# Side-chain recognition between a minibinder and a DUF982 protein

The target is the DUF982 domain-containing protein of Aquibium oceanicum.

Target sequence: MERGWFDFPVVIAVEGVGIRSVRSAREAAIILRSQWPAERGRRHEIAMKACQNVIEGHVAPVLCRRAFEAAAREAGILKE

Starting binder sequence: SRPEAIAQWRREAREILASILEIDRRFSGGHPQVTEEMAENFFGILMRMFRRTLAAAAGEPPDDD

In silico complex, binder last:
Amino acid sequence: MERGWFDFPVVIAVEGVGIRSVRSAREAAIILRSQWPAERGRRHEIAMKACQNVIEGHVAPVLCRRAFEAAAREAGILKE
Amino acid sequence: SRPEAIAQWRREAREILASILEIDRRFSGGHPQVTEEMAENFFGILMRMFRRTLAAAAGEPPDDD
Repeated sequence: MERGWFDFPVVIAVEGVGIRSVRSAREAAIILRSQWPAERGRRHEIAMKACQNVIEGHVAPVLCRRAFEAAAREAGILKE
Repeated sequence: SRPEAIAQWRREAREILASILEIDRRFSGGHPQVTEEMAENFFGILMRMFRRTLAAAAGEPPDDD
């Protein structure tokens, strides 16, 4: 079982790919790093840090999920 | 300047963590899952990481604390 599983998946729209169901901090980190809109702000940076710290065991997955949701909403890709 | 950059980053991180707590309150059906203690712990981690980034950019040894 992968460390950092979210209690609920986060559903986002990835340009050129479609709808993605993101289920862990590891998956979120990949999307934040390589499948995110070009304009990146502080919420994107903080979400990346949250994911890293979940994987390292320092931060609870639910905090990371909320940080990722906040970044996705700001970027206009969150499917609610 | 570096003190101004740290102060600005701190304000932005505080604002974003506050918004994360608000989102959690709204979407947890009255049972928030992210506590202020969890957010404060993460804030401390963020500040340490940011200070290390600034030290590295200045060519200074990292603070291991």

Nothing here is measured by experiment; structures and binding effects alike are computational predictions.

## Contacts along both helices

Trial 1 changes binder Ile16 to Trp and Asn41 to Thr. Ile16 lies against target Arg42, Arg43 and Ile46, while Asn41 hydrogen-bonds to the backbone of target His58. Should the pair be adopted, the target is predicted to be held far more weakly. No reliable bound structure emerges. The bulky indole may not fit, or threonine may miss the hydrogen bond. The starting design remains the reference, the best design so far, on which each trial builds.

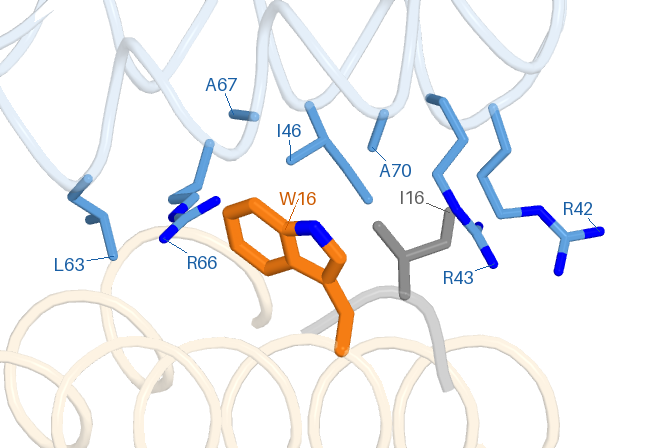
Binder Ile16 to Trp, with the old side chain gray, the new one orange and target residues, including Arg42, Arg43 and Ile46, blue. Dashes in these pictures mark polar contacts in a single prediction; the text counts only contacts that most of the models share.

Trial 2 changes binder Ala39, which grazes target Leu63, to Leu, and Met49, which rests on target Lys49, to Tyr. Applied to this binder, the pair yields predicted binding comparable to the reference and is set aside. Leu39 packs against target Leu63, and Tyr49 keeps the lysine contact while hydrogen-bonding to target Glu45. Added contacts need not add affinity.

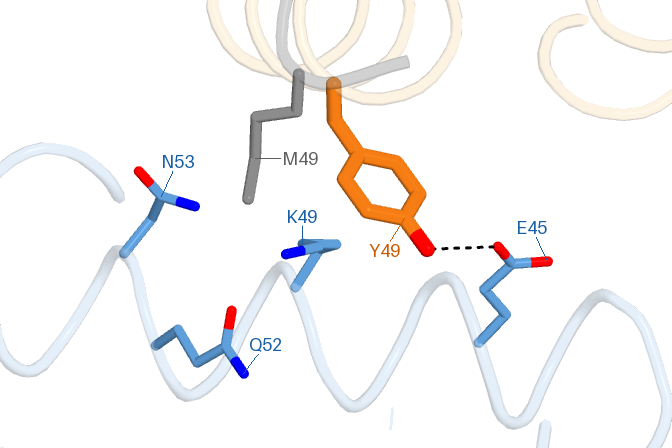
Binder Met49 to Tyr, beside target Glu45 and Lys49.

Trial 3 changes binder Asp24, which leans on target Arg66 and forms a salt bridge with it, to Ala. This mutation tends to worsen computed binding greatly, and is dropped. The binder has no dependable placement, which suggests that the carboxylate is an anchor.

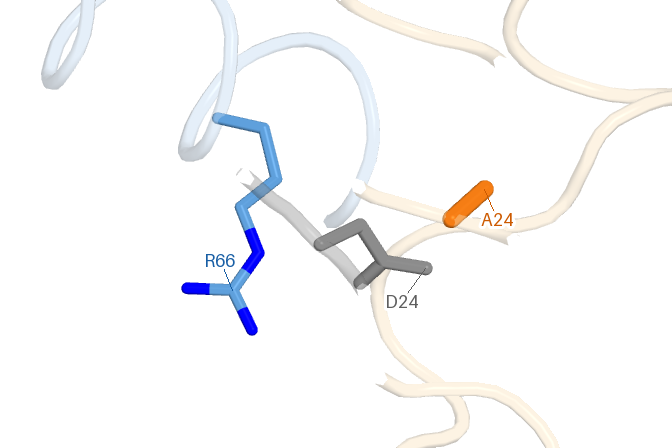
Binder Asp24 to Ala, laid onto the reference pose beside target Arg66.

Trial 4 combines binder Asp24 to Ala with Phe42 to Val. Phe42 sits among target Ile46, Lys49, Ala50, Val59 and Leu63. Should both be adopted, the expected hold on the target will be far weaker, so neither is kept. The complex is again uncertain. Valine probably underfills this largely nonpolar patch, but losing Asp24 is enough to explain the result.

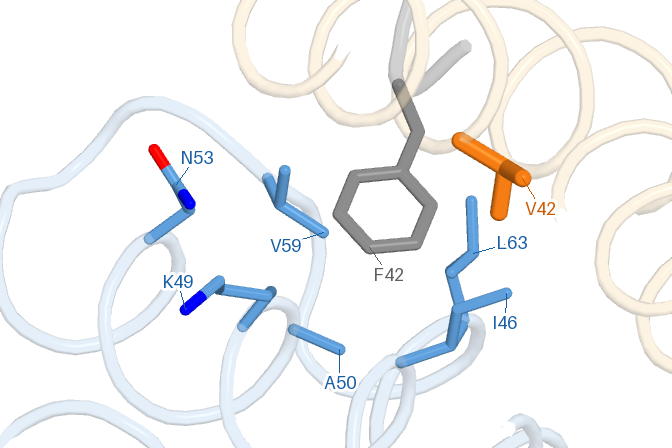
Binder Phe42 to Val, laid onto the reference pose among target Ile46, Val59 and Leu63.

## Around the target's arginines and Lys49

Trial 5 changes binder Ser19, a hydrogen-bond partner of target Arg43, to Glu. Applied to this binder, the mutation yields tighter predicted binding and enters the reference. Glu19 lies along that arginine and forms a salt bridge with it. Its greater reach and negative charge probably suit the guanidinium group better than a short, neutral hydroxyl does.

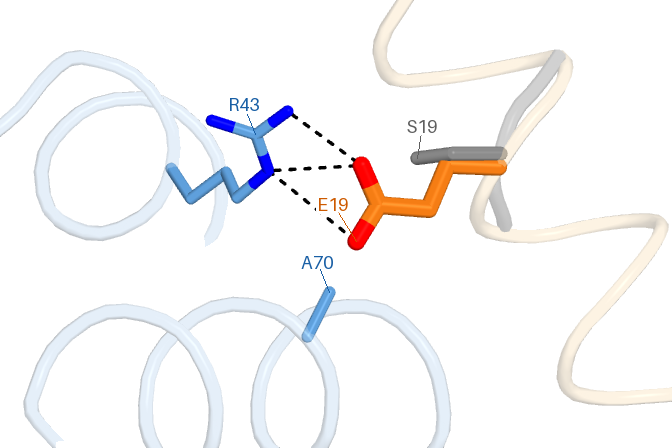
Binder Ser19 to Glu, with target Arg43 and Ala70.

Trial 6 changes binder Trp9, which rests on target Arg42, to Tyr, and Thr53, which has no lasting contact, to Glu. Consider this pair, which tends to improve modelled binding and is carried forward. Tyr9 keeps the arginine contact and hydrogen-bonds to target Glu45. Glu53 forms a salt bridge with target Lys49, although it also nears the like charge of target Glu45. Either mutation could supply the gain.

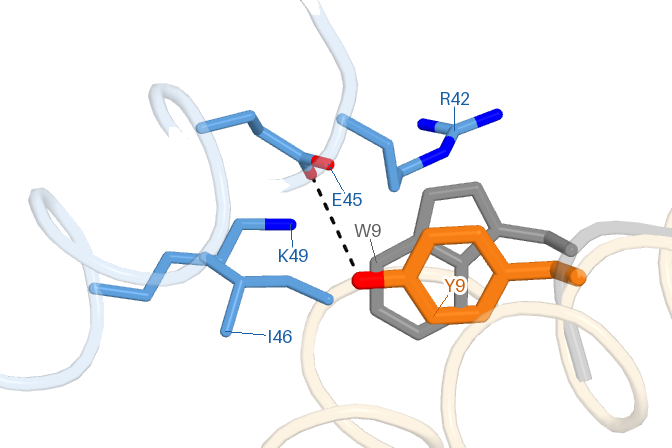
Binder Trp9 to Tyr, with target Arg42 and Glu45.

Trial 7 changes binder Phe27, which only brushes target Arg66, Arg73 and Glu80, to Met. Should it be adopted, the target is expected to be held about equally tightly, so the reference stands. Met27 settles against target Arg66, but exchanging one nonpolar group for another apparently offers little in such charged surroundings.

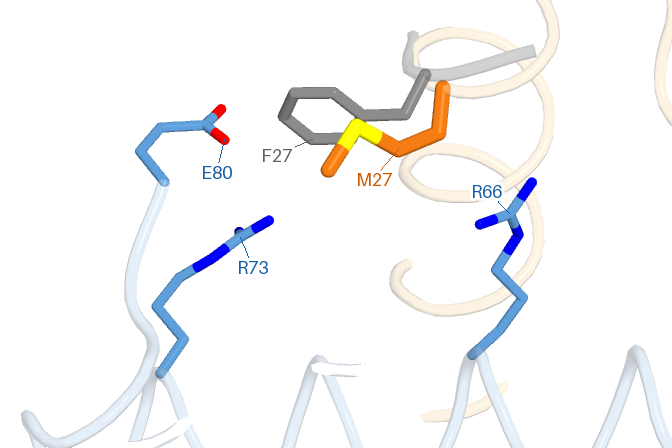
Binder Phe27 to Met, near target Arg66, Arg73 and Glu80.

Trial 8 changes binder Tyr9 to Asn and Leu46 to Asp. The tyrosine engages target Arg42 and Glu45, and the leucine covers target Ile46 and Lys49. Applied together, the mutations yield a far looser binder in the prediction and are discarded. Asn9 hardly reaches the arginine, Asp46 has no stable partner, and binder Asn41, Ile45 and Met49 lose contacts. A carboxylate facing nonpolar surface may dislodge the second helix, though the missing ring could also contribute.

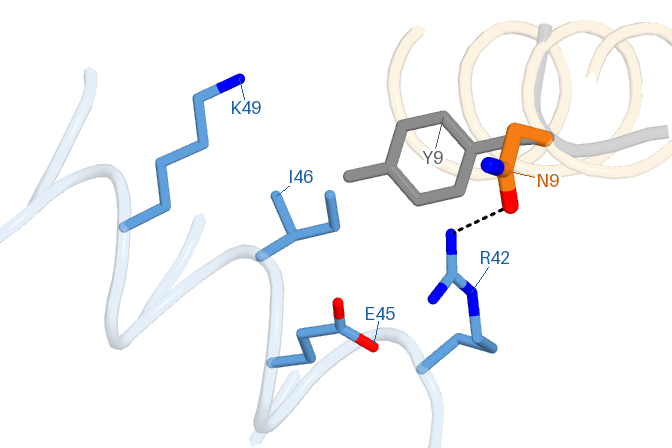
Binder Tyr9 to Asn, with target Arg42 and Glu45.

Trial 9 changes the lightly engaged binder Phe27 to Glu, and Phe50, which has no persistent target contact, to Tyr. Consider these mutations, which tend to improve predicted binding and join the reference. Glu27 meets target Phe8 and forms salt bridges with target Arg65 and Arg66, despite the target's nearby Glu69. Tyr50 merely skims target Lys49. Charge pairing is the likelier explanation, but neither mutation is tested alone.

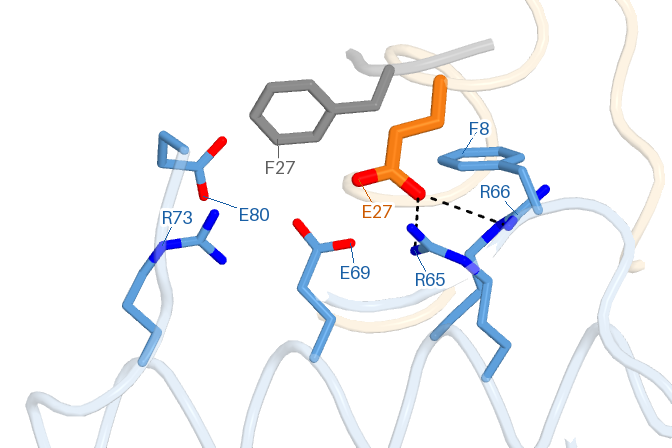
Binder Phe27 to Glu, with target Phe8, Arg65, Arg66 and Glu69.

Trial 10 changes binder Ile23, which lies on target Arg66 and Ala70, to Tyr. Should it be adopted, the computed hold on the target will be much the same, so Ile23 stays. Tyr23 gains packing and a hydrogen bond with target Arg73, while binder Glu27 loses both salt bridges. The two effects may cancel.

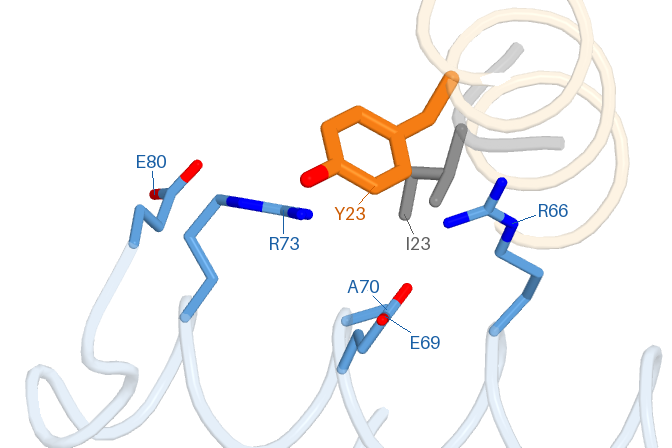
Binder Ile23 to Tyr, with target Arg66, Ala70 and Arg73.

## The loop and the nonpolar centre

Trial 11 changes binder Pro32, a loop residue without a regular target partner, to Gly. Applied to this binder, the mutation yields roughly equivalent predicted affinity and is not retained. Gly32 also makes no lasting contact, although binder Gln33 regains a hydrogen bond to target Asp7. Proline's rigidity seems dispensable here.

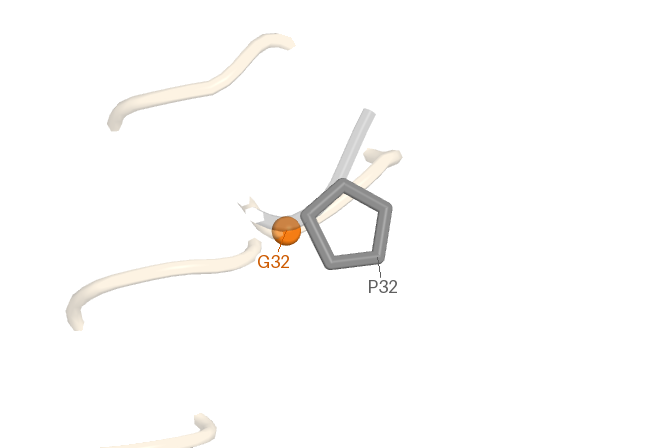
Binder Pro32 to Gly, with no target residue close enough to draw.

Trial 12 changes binder Ile20, which contacts target Arg66 and Ala67, to Gln, and Phe42, seated in the nonpolar patch, to Asp. Consider this combination, which tends to worsen modelled binding severely and is rejected. No trustworthy arrangement of the complex is found. Burying polar groups in place of hydrocarbon probably costs too much desolvation, though each mutation's share is unknown.

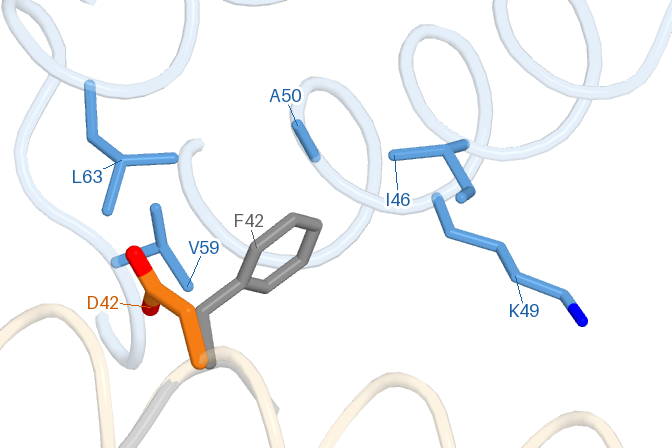
Binder Phe42 to Asp, laid onto the reference pose among target Ile46, Ala50, Val59 and Leu63.

## Rings and carboxylates across the interface

Trial 13 changes binder Tyr9 to Phe. In the current reference, the tyrosine touches target Arg42 and Glu45 and hydrogen-bonds to target Glu45 and Lys49. Should Phe be adopted, the target is predicted to be held about as tightly, and Tyr9 stays. Phe9 keeps only the arginine contact, so the hydroxyl's bonds appear to add little, perhaps because water competes for them.

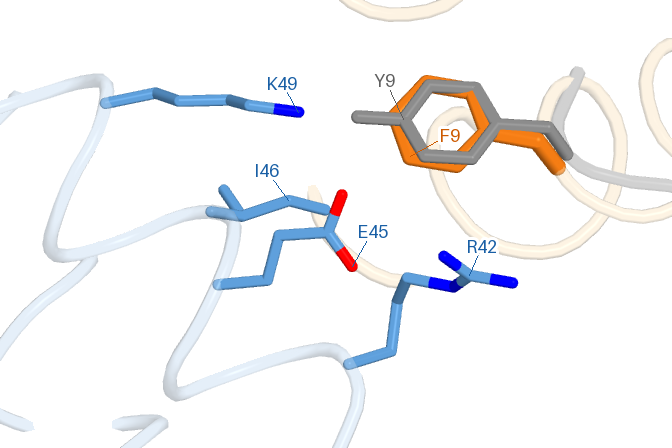
Binder Tyr9 to Phe, with target Arg42, Glu45 and Lys49.

Trial 14 changes binder Asp24, paired with target Arg66, to Glu. Applied here, the mutation yields a binder computed to be on a par with the reference, which is unchanged. Glu24 preserves the salt bridge, though a few other contacts lapse, including that between binder Glu27 and target Arg65. Set beside the alanine variant, this suggests that charge matters more than exact length.

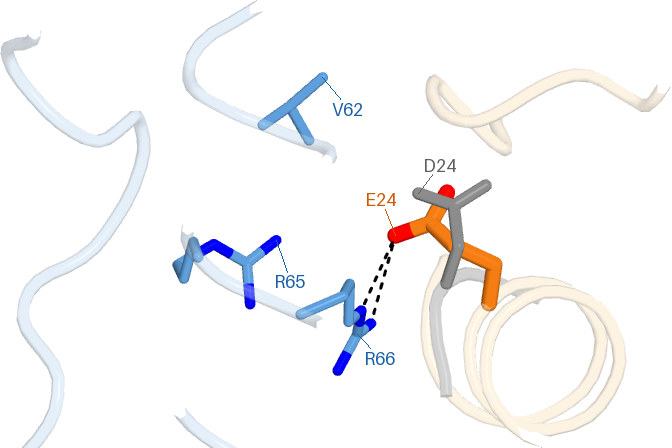
Binder Asp24 to Glu, with target Val62, Arg65 and Arg66.

Trial 15 changes binder Glu19, the salt-bridge partner of target Arg43, to Phe, and Phe42, in the nonpolar patch, to Ile. Consider this pair, which tends to weaken predicted binding greatly and is left behind. The pose is too uncertain to assign contacts. Phe19 cannot pair charges, and a branched isoleucine may fill the patch less well than a ring; either could be responsible.

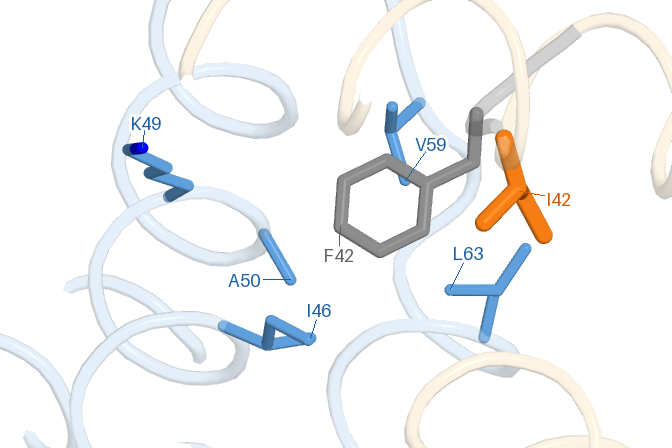
Binder Phe42 to Ile, laid onto the reference pose among target Ile46, Val59 and Leu63.

Trial 16 again changes binder Tyr9, beside target Arg42, Glu45 and Lys49, to Phe, and also Glu36, which lacks a steady partner, to Pro. Should both be adopted, the expected hold on the target will be about equal, so neither is taken up. Phe9 still rests on the arginine, and Pro36 stays unengaged. Proline is probably tolerated because it falls near the start of the second helix.

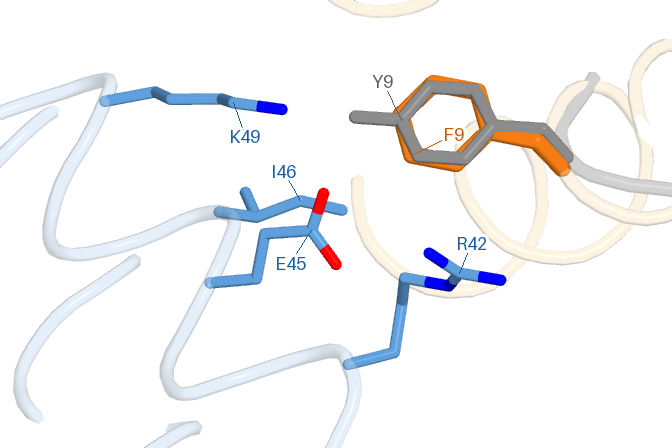
Binder Tyr9 to Phe, near target Arg42, Glu45, Ile46 and Lys49.

## Beside target Val62 and Ala67

Trial 17 changes binder Gln33, which touches target Val62 from the loop, to Val. Consider this mutation, which tends to leave computed binding alone and is not carried forward. Val33 touches the same residue, suggesting that modest packing suffices without the amide.

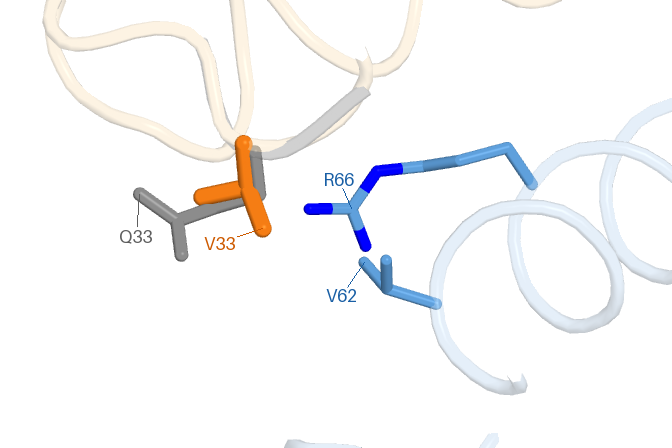
Binder Gln33 to Val, with target Val62 and Arg66.

Trial 18 changes binder Ile20, set against target Arg66 and Ala67, to Val. Applied to this binder, it yields predicted affinity similar to that of the reference, which keeps Ile20. Val20 maintains both contacts, so isoleucine's extra carbon seems unnecessary.

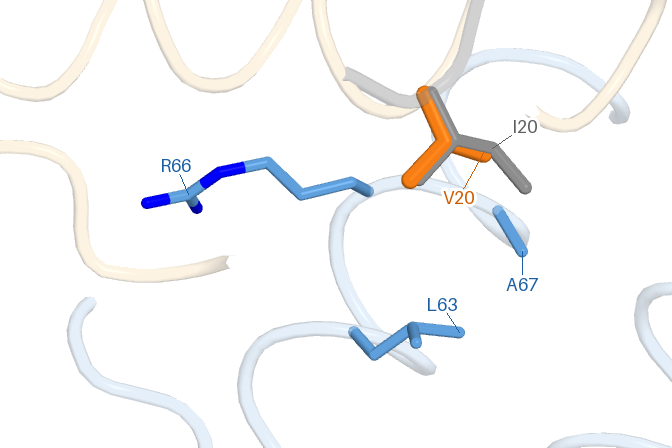
Binder Ile20 to Val, with target Leu63, Arg66 and Ala67.

## The whole interface

The best design overall comes from trial 9 and is predicted to bind far better than the start. It carries Trp9 to Tyr, Ser19 to Glu, Phe27 to Glu, Phe50 to Tyr and Thr53 to Glu.

Final binder sequence: SRPEAIAQYRREAREILAEILEIDRRESGGHPQVTEEMAENFFGILMRMYRRELAAAAGEPPDDD

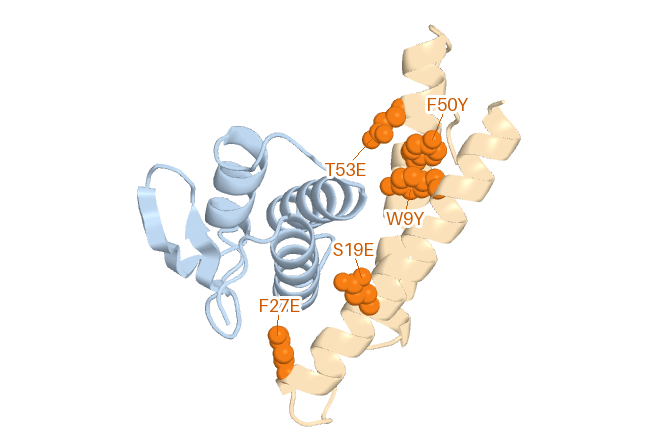
The final complex, with the target pale blue, the binder pale orange and side chains that differ from the start as orange spheres.

The predictions favor acidic side chains facing this target's basic residues. The clearest cases are binder Asp or Glu at 24, opposite target Arg66, and Glu at 19, opposite target Arg43. Binder Glu27, facing target Arg65 and Arg66, and binder Glu53, facing target Lys49, have support only from paired mutations.

They also favor a nonpolar centre, with binder Ile16, Phe42 and Leu46 around target Ile46, and Ile or Val at 20 against target Ala67. Tyr and Phe serve about equally at binder position 9, over target Arg42. Binder positions 23, 32, 33, 36, 39 and 49 tolerate the replacements tried, without clear benefit.

The clearest change to avoid is removing the carboxylate at binder position 24. On the evidence of paired mutations, the predictions also disfavor putting polar groups in the nonpolar centre, enlarging Ile16, and giving up the ring at 9 or 42.